# Mutating an antibody Fv against an Amphi-Trp domain-containing protein

The target is an Amphi-Trp domain-containing protein from Halobacteria.

Target sequence: MTTDEDTTASAVTVSYRPATERVRQELQTPSYRGYLRKAQRGRVAVGDEWSEFVSCGCGTTEDVELRVERIEGGSAIGTETAFEFVSRTEPRA

Starting Fv, with heavy (HC) and light (LC) chains each numbered sequentially: VH: EVQLVESGGGLVQPGGSLRLSCAASGFSIRNANIHWVRQAPGKGLEWVARINPYYGRTRYADSVKGRFTISADTSKNTAYLQMNSLRAEDTAVYYCARTLQTPHIPSFDFAYWGQGTLVTVSS VL: DIQMTQSPSSLSASVGDRVTITCRASQDDDYRINSLPAWYQQKPGKAPKLLIYWDDKLQSGVPSRFSGSGSGTDFTLTISSLQPEDFATYYCQQYYNLRRTFGQGTKVEIK

A model of the two together, with the target as the first chain:
Amino acid sequence: MTTDEDTTASAVTVSYRPATERVRQELQTPSYRGYLRKAQRGRVAVGDEWSEFVSCGCGTTEDVELRVERIEGGSAIGTETAFEFVSRTEPRA
Amino acid sequence: EVQLVESGGGLVQPGGSLRLSCAASGFSIRNANIHWVRQAPGKGLEWVARINPYYGRTRYADSVKGRFTISADTSKNTAYLQMNSLRAEDTAVYYCARTLQTPHIPSFDFAYWGQGTLVTVSS
Amino acid sequence: DIQMTQSPSSLSASVGDRVTITCRASQDDDYRINSLPAWYQQKPGKAPKLLIYWDDKLQSGVPSRFSGSGSGTDFTLTISSLQPEDFATYYCQQYYNLRRTFGQGTKVEIK
Repeated sequence: MTTDEDTTASAVTVSYRPATERVRQELQTPSYRGYLRKAQRGRVAVGDEWSEFVSCGCGTTEDVELRVERIEGGSAIGTETAFEFVSRTEPRA
Repeated sequence: EVQLVESGGGLVQPGGSLRLSCAASGFSIRNANIHWVRQAPGKGLEWVARINPYYGRTRYADSVKGRFTISADTSKNTAYLQMNSLRAEDTAVYYCARTLQTPHIPSFDFAYWGQGTLVTVSS
Repeated sequence: DIQMTQSPSSLSASVGDRVTITCRASQDDDYRINSLPAWYQQKPGKAPKLLIYWDDKLQSGVPSRFSGSGSGTDFTLTISSLQPEDFATYYCQQYYNLRRTFGQGTKVEIK
């Protein structure tokens, strides 16, 4: 039987960029969070970067860079994993 | 119904240029990501470029970056691929494609394809 | 950059056989893959046709004999009972780091 280090993390903190209101709102939706749990299922590590999209109100998508900042309670993303999103500012020019 | 029709393929010499068109109907390209995917004779599929016409954002495969430019004219509901500095290895059937669209989650998958247009680069 | 390797590169099978095609993404220390691959069927002279998206979802109009599964970097397309119209080349596709990468293809021939 797998141990907690091989099982579902209870929470993952993910930072996102760009820090727009549309991105923030879409990341909070239950449908997007369900999508992300499936898309990024399996072993996860701090510092992992995911090149993702969110829907935008125009009927297309907006590119979003996600990064894993913290992992709690396990080592894998699964159907029970909660996400906490925190914004990142644009990189310094 | 969703349709994509490519045109502009043909024979061109190495170093030459060619502009492909992808005419869309049944949807507005402003509300979609439009891609070009190519297939060399007897070979597999290779993704080439994407445009998001709403934001004007583009992405390119490394093999074509700096030589190809994807663009869109939403008033004509048409996307374009400007191909410059063509090489023999660019010989391929070029498809335009559109991803699935869902109202709340992204899709990466090409649900709609044109029938392709052949580009041959040879002396 | 990642590479998608399909196995086998070709196969021959009889009508009614179960056929399994695998697709493996190369692992790069700097990159993560999205675990939602797509599968395409392509017949000679035709554009590819989407079969499976989001790892295991059937596209509209695709027969239920097609199924997808997998996790991590390893993904499988299964045809549970091969039919004569399933003669084609099959491609997996992965989204990775703002790019799309296709496998090299698996040619399925009907005996």

All structures here are predicted, and every binding outcome is computed from them rather than measured.

## Step 1: HC Asn33Trp + LC Tyr96Arg

HC Asn33, in CDR-H1, hydrogen-bonds to target Thr61; LC Tyr96, in CDR-L3, has no steady contact. The predicted outcome is a large loss of affinity. The variant cannot be placed reliably, so crowding by tryptophan is only a guess, and the starting design remains the parent.

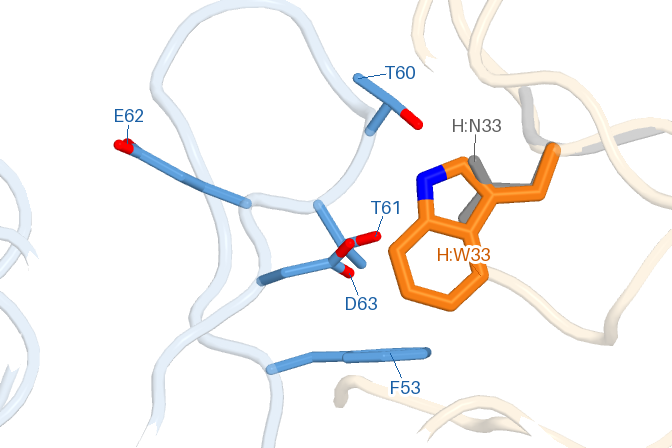
HC Asn33Trp overlaid on the parent's pose, with the old side chain gray, the new one orange, and target Phe53, Thr61 and Asp63 blue. Here and below, any dashes link polar atoms that lie close in one sampled model; the text follows the consensus of the predictions, so the two can differ.

## Step 2: LC Asp56Ala + LC Asn97Tyr

LC Asp56, in CDR-L2, forms a salt bridge with target Lys38, while LC Asn97 grazes target Ser51. With these mutations, the complex is expected to form far less readily. No trustworthy pose emerges to distinguish lost charge from added bulk.

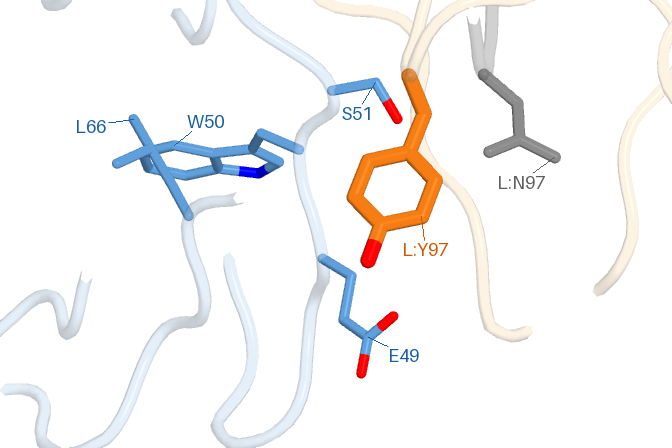
LC Asn97Tyr overlaid on the parent's pose, near target Glu49, Trp50 and Ser51.

## Step 3: HC Tyr55Phe + LC Arg100Leu

HC Tyr55, in CDR-H2, rests against target Cys56 and Glu62; LC Arg100 brushes target Phe53. What the pair produces is essentially unaltered predicted binding, and the parent stays. HC Phe55 keeps the Cys56 contact and LC Leu100 has no steady partner, suggesting that neither hydroxyl nor charge matters much here.

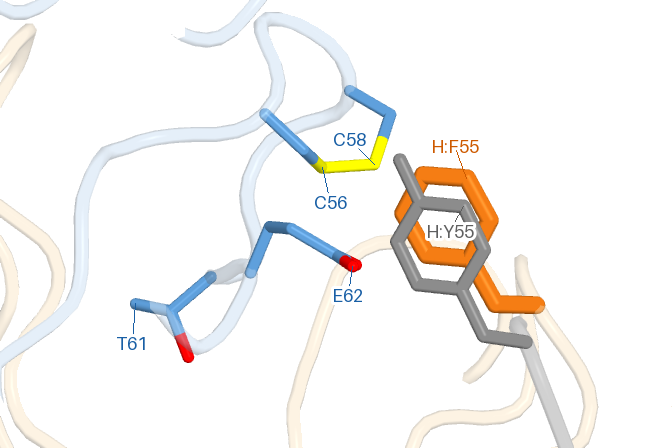
HC Tyr55Phe beside target Cys56 and Glu62.

## Step 4: HC Tyr54Gly + LC Asp56Thr

HC Tyr54 lies against target Cys58, and LC Asp56 pairs with target Lys38. For this variant, predicted binding strength shrinks sharply. Without a dependable pose, losing either the ring or the charge could be responsible.

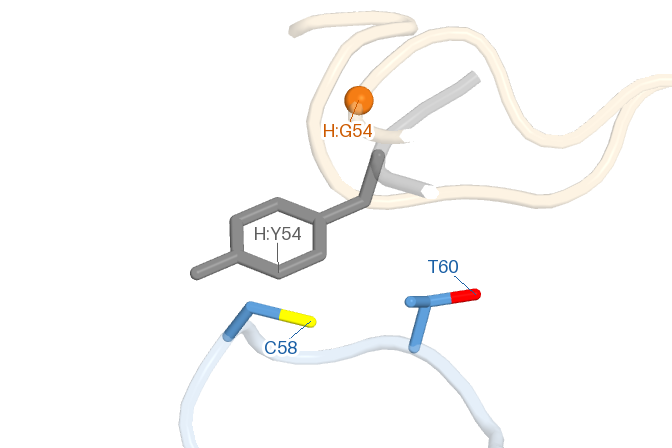
HC Tyr54Gly overlaid on the parent's pose, near target Cys58 and Thr60.

## Step 5: HC Tyr55Phe + HC Phe108Thr

HC Tyr55 touches target Cys56 and Glu62; HC Phe108, in CDR-H3, meets target Tyr35 and Phe53. The prediction is no real change in affinity, so neither mutation is kept. HC Phe55 retains Glu62 and HC Thr108 retains Phe53, although three LC hydrogen bonds disappear. The ring at HC 108 seems dispensable.

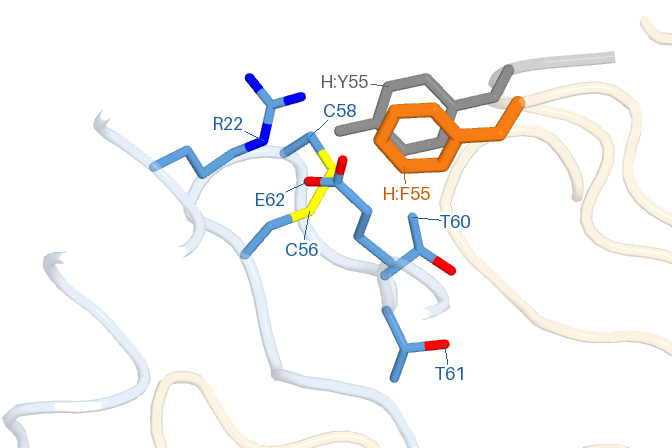
HC Tyr55Phe with target Arg22, Cys56 and Glu62.

## Step 6: HC Asn52Tyr + HC Ile105Phe

HC Asn52 hydrogen-bonds to the backbone of target Thr61. HC Ile105 contacts target Ser31, and its backbone bonds to target Ser55. The mutated complex is predicted to form much less readily. No convincing pose is found; perhaps one or both sites lack room for a ring.

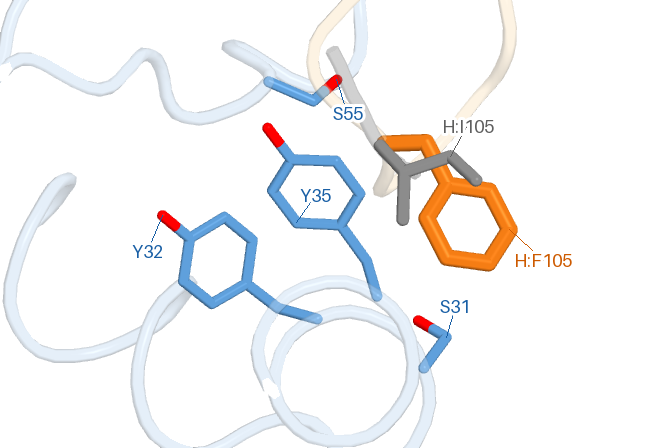
HC Ile105Phe among target Ser31, Tyr32, Tyr35 and Ser55.

## Step 7: LC Tyr31Gly + LC Arg100Trp

LC Tyr31, in CDR-L1, has no steady contact, and LC Arg100 only skims target Phe53. These mutations produce much tighter predicted binding, and the variant becomes the parent.

LC Trp100 and HC Arg50 now pack against target Phe53, and LC Asn97 bonds to the target backbone at Glu49 and Ser51. The LC Asp56 salt bridge disappears, so it looks inessential here. Aromatic packing may help, as may a loop freed by glycine, which itself finds no steady partner.

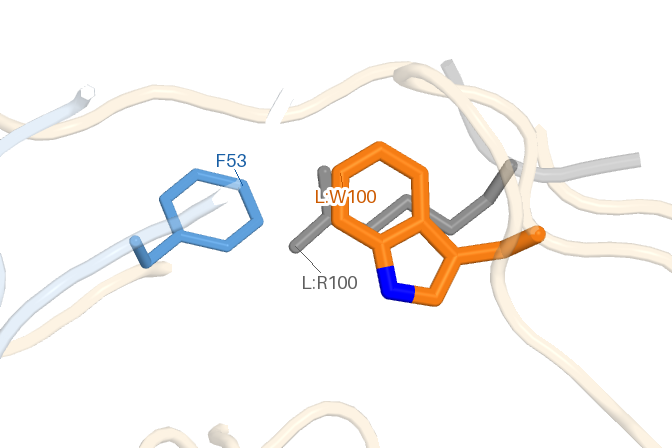
LC Arg100Trp beside target Phe53.

## Step 8: HC Asn31Ser + LC Tyr95His

HC Asn31 grazes target Cys58 through Thr60. LC Tyr95 bonds to the backbone of target Ser51 and leans on target Phe53. Computed binding strength falls steeply for this variant. HC Ser31 sits much as before, but LC His95 switches to target Tyr35, and HC Arg50 also leaves Phe53. Poorer coverage of that ring is a plausible cause.

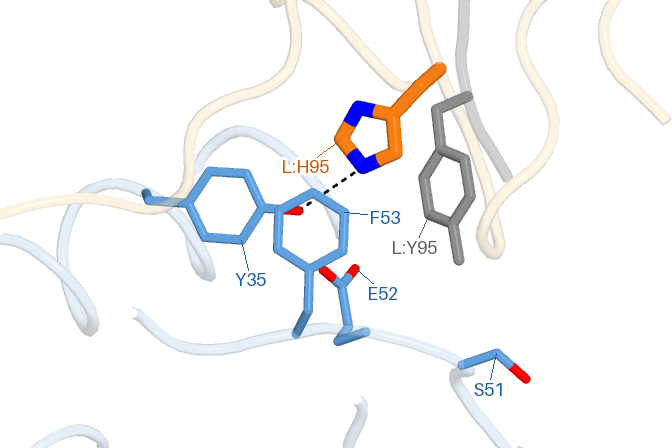
LC Tyr95His with target Tyr35, Ser51 and Phe53.

## Step 9: HC Phe108Thr + LC Ser35Asp

HC Phe108 contacts target Tyr35 and Phe53; LC Ser35 shares a backbone hydrogen bond with target Ala39. The predicted outcome is a gain of affinity, and both mutations carry forward.

HC Thr108 keeps both contacts. LC Asp35 bonds to the backbone of target Lys38 and forms a salt bridge with target Arg41. An acid suits this basic patch and plausibly helps, although it is never tested alone and HC contacts shift too.

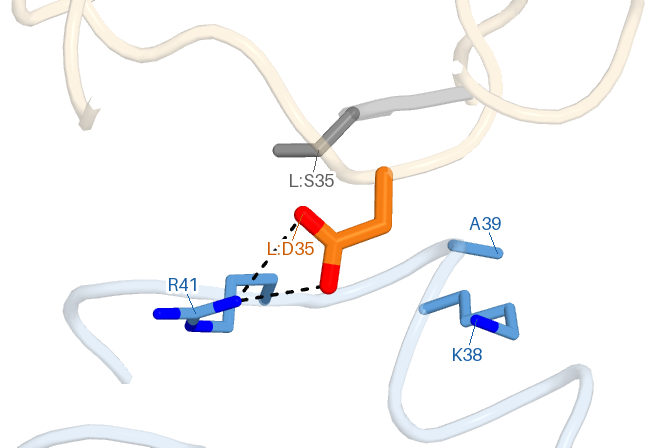
LC Ser35Asp beside target Lys38, Ala39 and Arg41.

## Step 10: LC Asp35Leu + LC Leu36Ser

LC Asp35 holds target Lys38 and Arg41, while LC Leu36 covers Tyr35, Lys38 and Ala39 on the target helix. The complex is expected to form far less readily. LC Leu35 still touches the helix but loses the salt bridge and backbone bond, and LC Ser36 has no steady contact. Lost charge pairing and lost hydrophobic packing may both contribute.

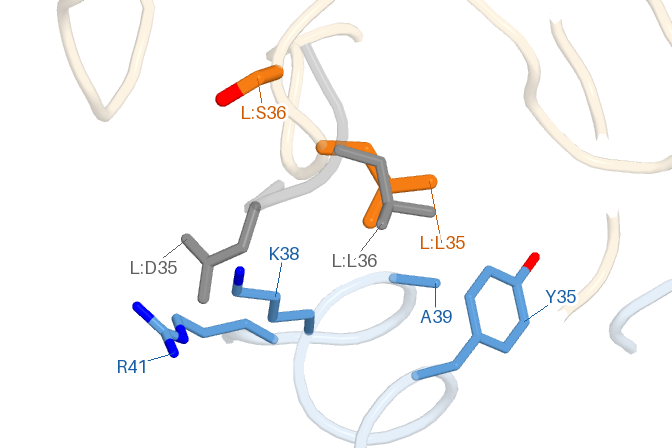
LC Asp35Leu + LC Leu36Ser with target Tyr35, Lys38, Ala39 and Arg41.

## Step 11: HC Tyr54Trp + HC Ser107Thr

HC Tyr54 now rests on target Thr60, and HC Ser107 brushes target Phe53. What follows is much weaker predicted binding. HC Trp54 adds target Cys58 and HC Thr107 remains marginal, which hardly explains the drop. CDR-H3 may be displaced, since HC Pro103 leaves target Gly57 and HC His104 loses its backbone bond to target Ser55.

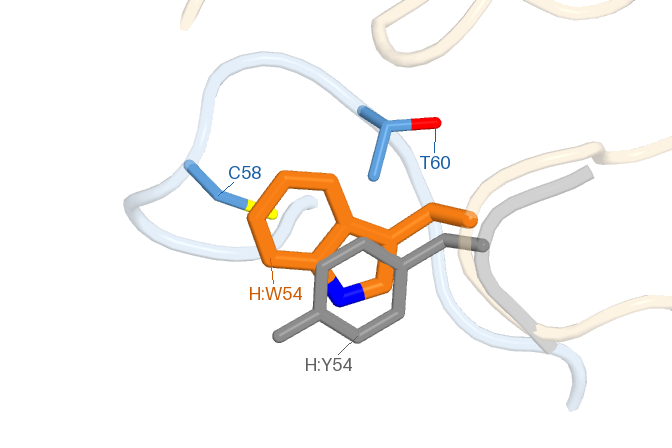
HC Tyr54Trp beside target Cys58 and Thr60.

## Step 12: HC Gln101Ile + LC Asn34Ser

HC Gln101 scarcely reaches target Gly59; LC Asn34 touches target Ala39 and bonds to its backbone. For this variant, predicted binding strength grows, making it the parent.

HC Ile101 lies along target Gly59, Thr60 and Thr61. LC Ser34 keeps the Ala39 contact without the bond, and LC Gly31 gains a backbone bond with target Arg43. Broader nonpolar packing, a resettled CDR-L1, or both could explain the gain.

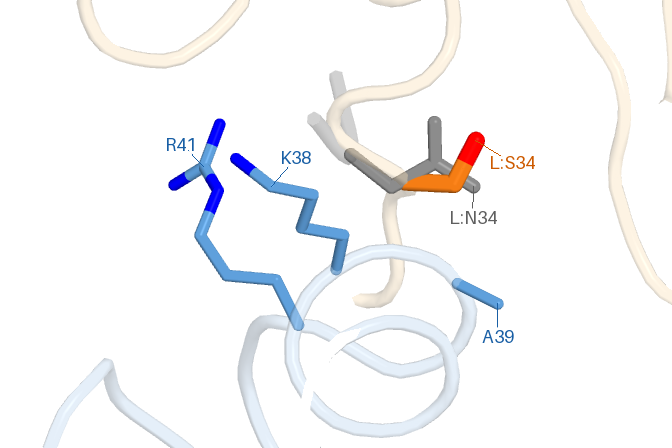
LC Asn34Ser near target Lys38, Ala39 and Arg41.

## Step 13: HC Tyr55Thr + LC Leu36Phe

HC Tyr55 hydrogen-bonds to target Arg22 and packs against target Thr61 and Glu62; LC Leu36 covers the target helix. The prediction is a loss of affinity. LC Phe36 keeps leucine's partners, whereas HC Thr55 only grazes Thr61 and Glu62. Phenylalanine was tolerated at HC 55 earlier, so losing the ring is a reasonable suspect.

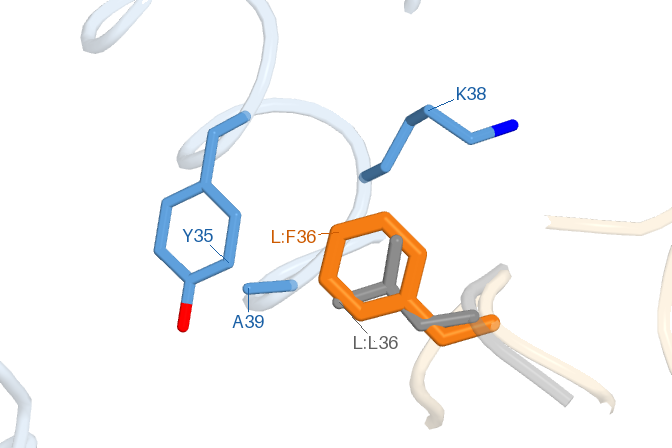
LC Leu36Phe with target Tyr35, Lys38 and Ala39.

## Step 14: LC Ile33Val + LC Tyr95Phe

LC Ile33 meets target Arg41 through packing and a backbone bond. LC Tyr95 now hydrogen-bonds to target Tyr35 and Glu52 and touches Phe53. The mutated complex is predicted to form less readily. LC Val33 keeps only the backbone bond, and LC Phe95 only the Phe53 contact, so the missing methyl and hydroxyl may both matter.

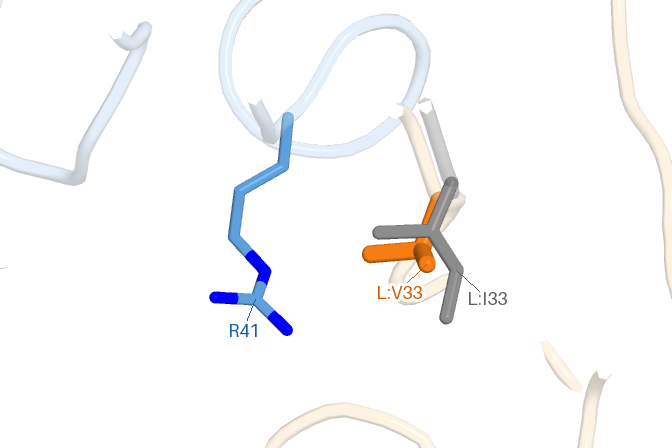
LC Ile33Val beside target Arg41.

## Step 15: HC Asn33Phe + LC Leu98Asn

HC Asn33 bonds to target Thr61, and LC Leu98 lies along the target strand from Ser51 to Phe53. The pair produces weaker modelled binding. HC Phe33 contacts target Phe53, Thr61 and Asp63, while LC Asn98 trades packing for hydrogen bonds to Ser51. These apparently fail to compensate, with HC Asn52 and HC Tyr55 also losing hydrogen bonds.

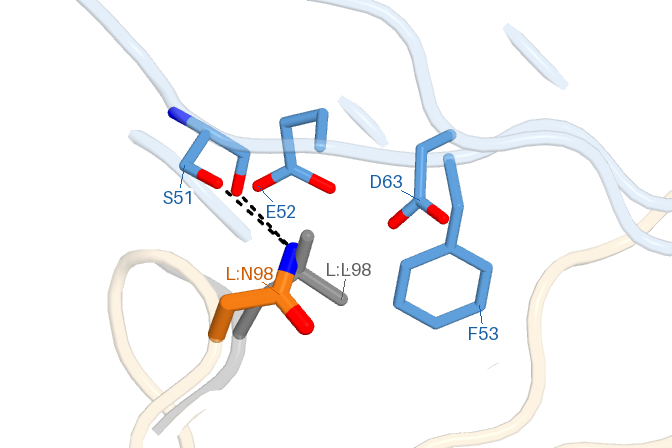
LC Leu98Asn along target Ser51, Glu52 and Phe53.

## Step 16: HC Arg50Trp + LC Asn97Gln

HC Arg50 forms a salt bridge with target Asp63, and LC Asn97 bonds to target Gln40. For this variant, predicted binding strength shrinks greatly. LC Gln97 keeps its bond and adds target Trp50, but HC Trp50 makes only glancing contacts. The lost salt bridge is the likelier cause, even though HC Arg59 picks up Asp63.

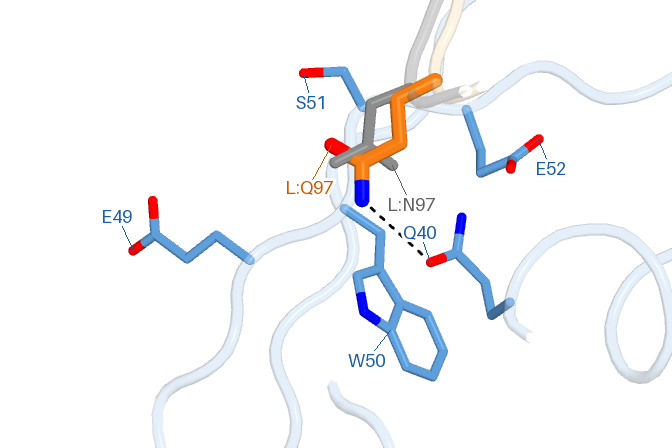
LC Asn97Gln with target Gln40, Trp50 and Ser51.

## The resulting Fv

The best design comes from step 12 and is predicted to bind far better than the start. It carries HC Gln101Ile + HC Phe108Thr + LC Tyr31Gly + LC Asn34Ser + LC Ser35Asp + LC Arg100Trp.

Final sequence: VH: EVQLVESGGGLVQPGGSLRLSCAASGFSIRNANIHWVRQAPGKGLEWVARINPYYGRTRYADSVKGRFTISADTSKNTAYLQMNSLRAEDTAVYYCARTLITPHIPSTDFAYWGQGTLVTVSS VL: DIQMTQSPSSLSASVGDRVTITCRASQDDDGRISDLPAWYQQKPGKAPKLLIYWDDKLQSGVPSRFSGSGSGTDFTLTISSLQPEDFATYYCQQYYNLRWTFGQGTKVEIK

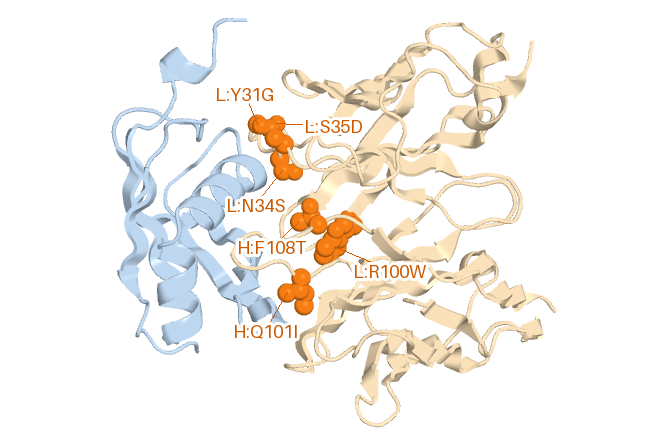
The whole final complex, with the target pale blue, the binder pale orange and the mutated side chains as orange spheres.

## What this target wants

Because mutations come in pairs, preferences at single positions are inferences. Around target Tyr35 through Arg41, the predictions favor an acid at LC 35 between hydrophobic LC Ile33 and LC Leu36, with small residues at LC 31 and 34.

Target Phe53 anchors a cluster of HC Pro106, HC Thr108, LC Leu98 and LC Tyr95, whose hydroxyl adds hydrogen bonds. LC Trp100 accompanies the large gain, although its Phe53 contact is not evident in the final model.

Along target Gly59 through Glu65, the predictions favor nonpolar HC Ile101, small hydrogen-bonding residues at HC 33 and 52, tyrosine-sized rings at HC 54 and 55, and arginines at HC 50 and 59 facing the acids.

They argue against aromatics at HC 33, 50, 52 and 105, glycine or tryptophan at HC 54, replacing LC Tyr95, and small polar substitutes for the leucines at LC 36 and 98.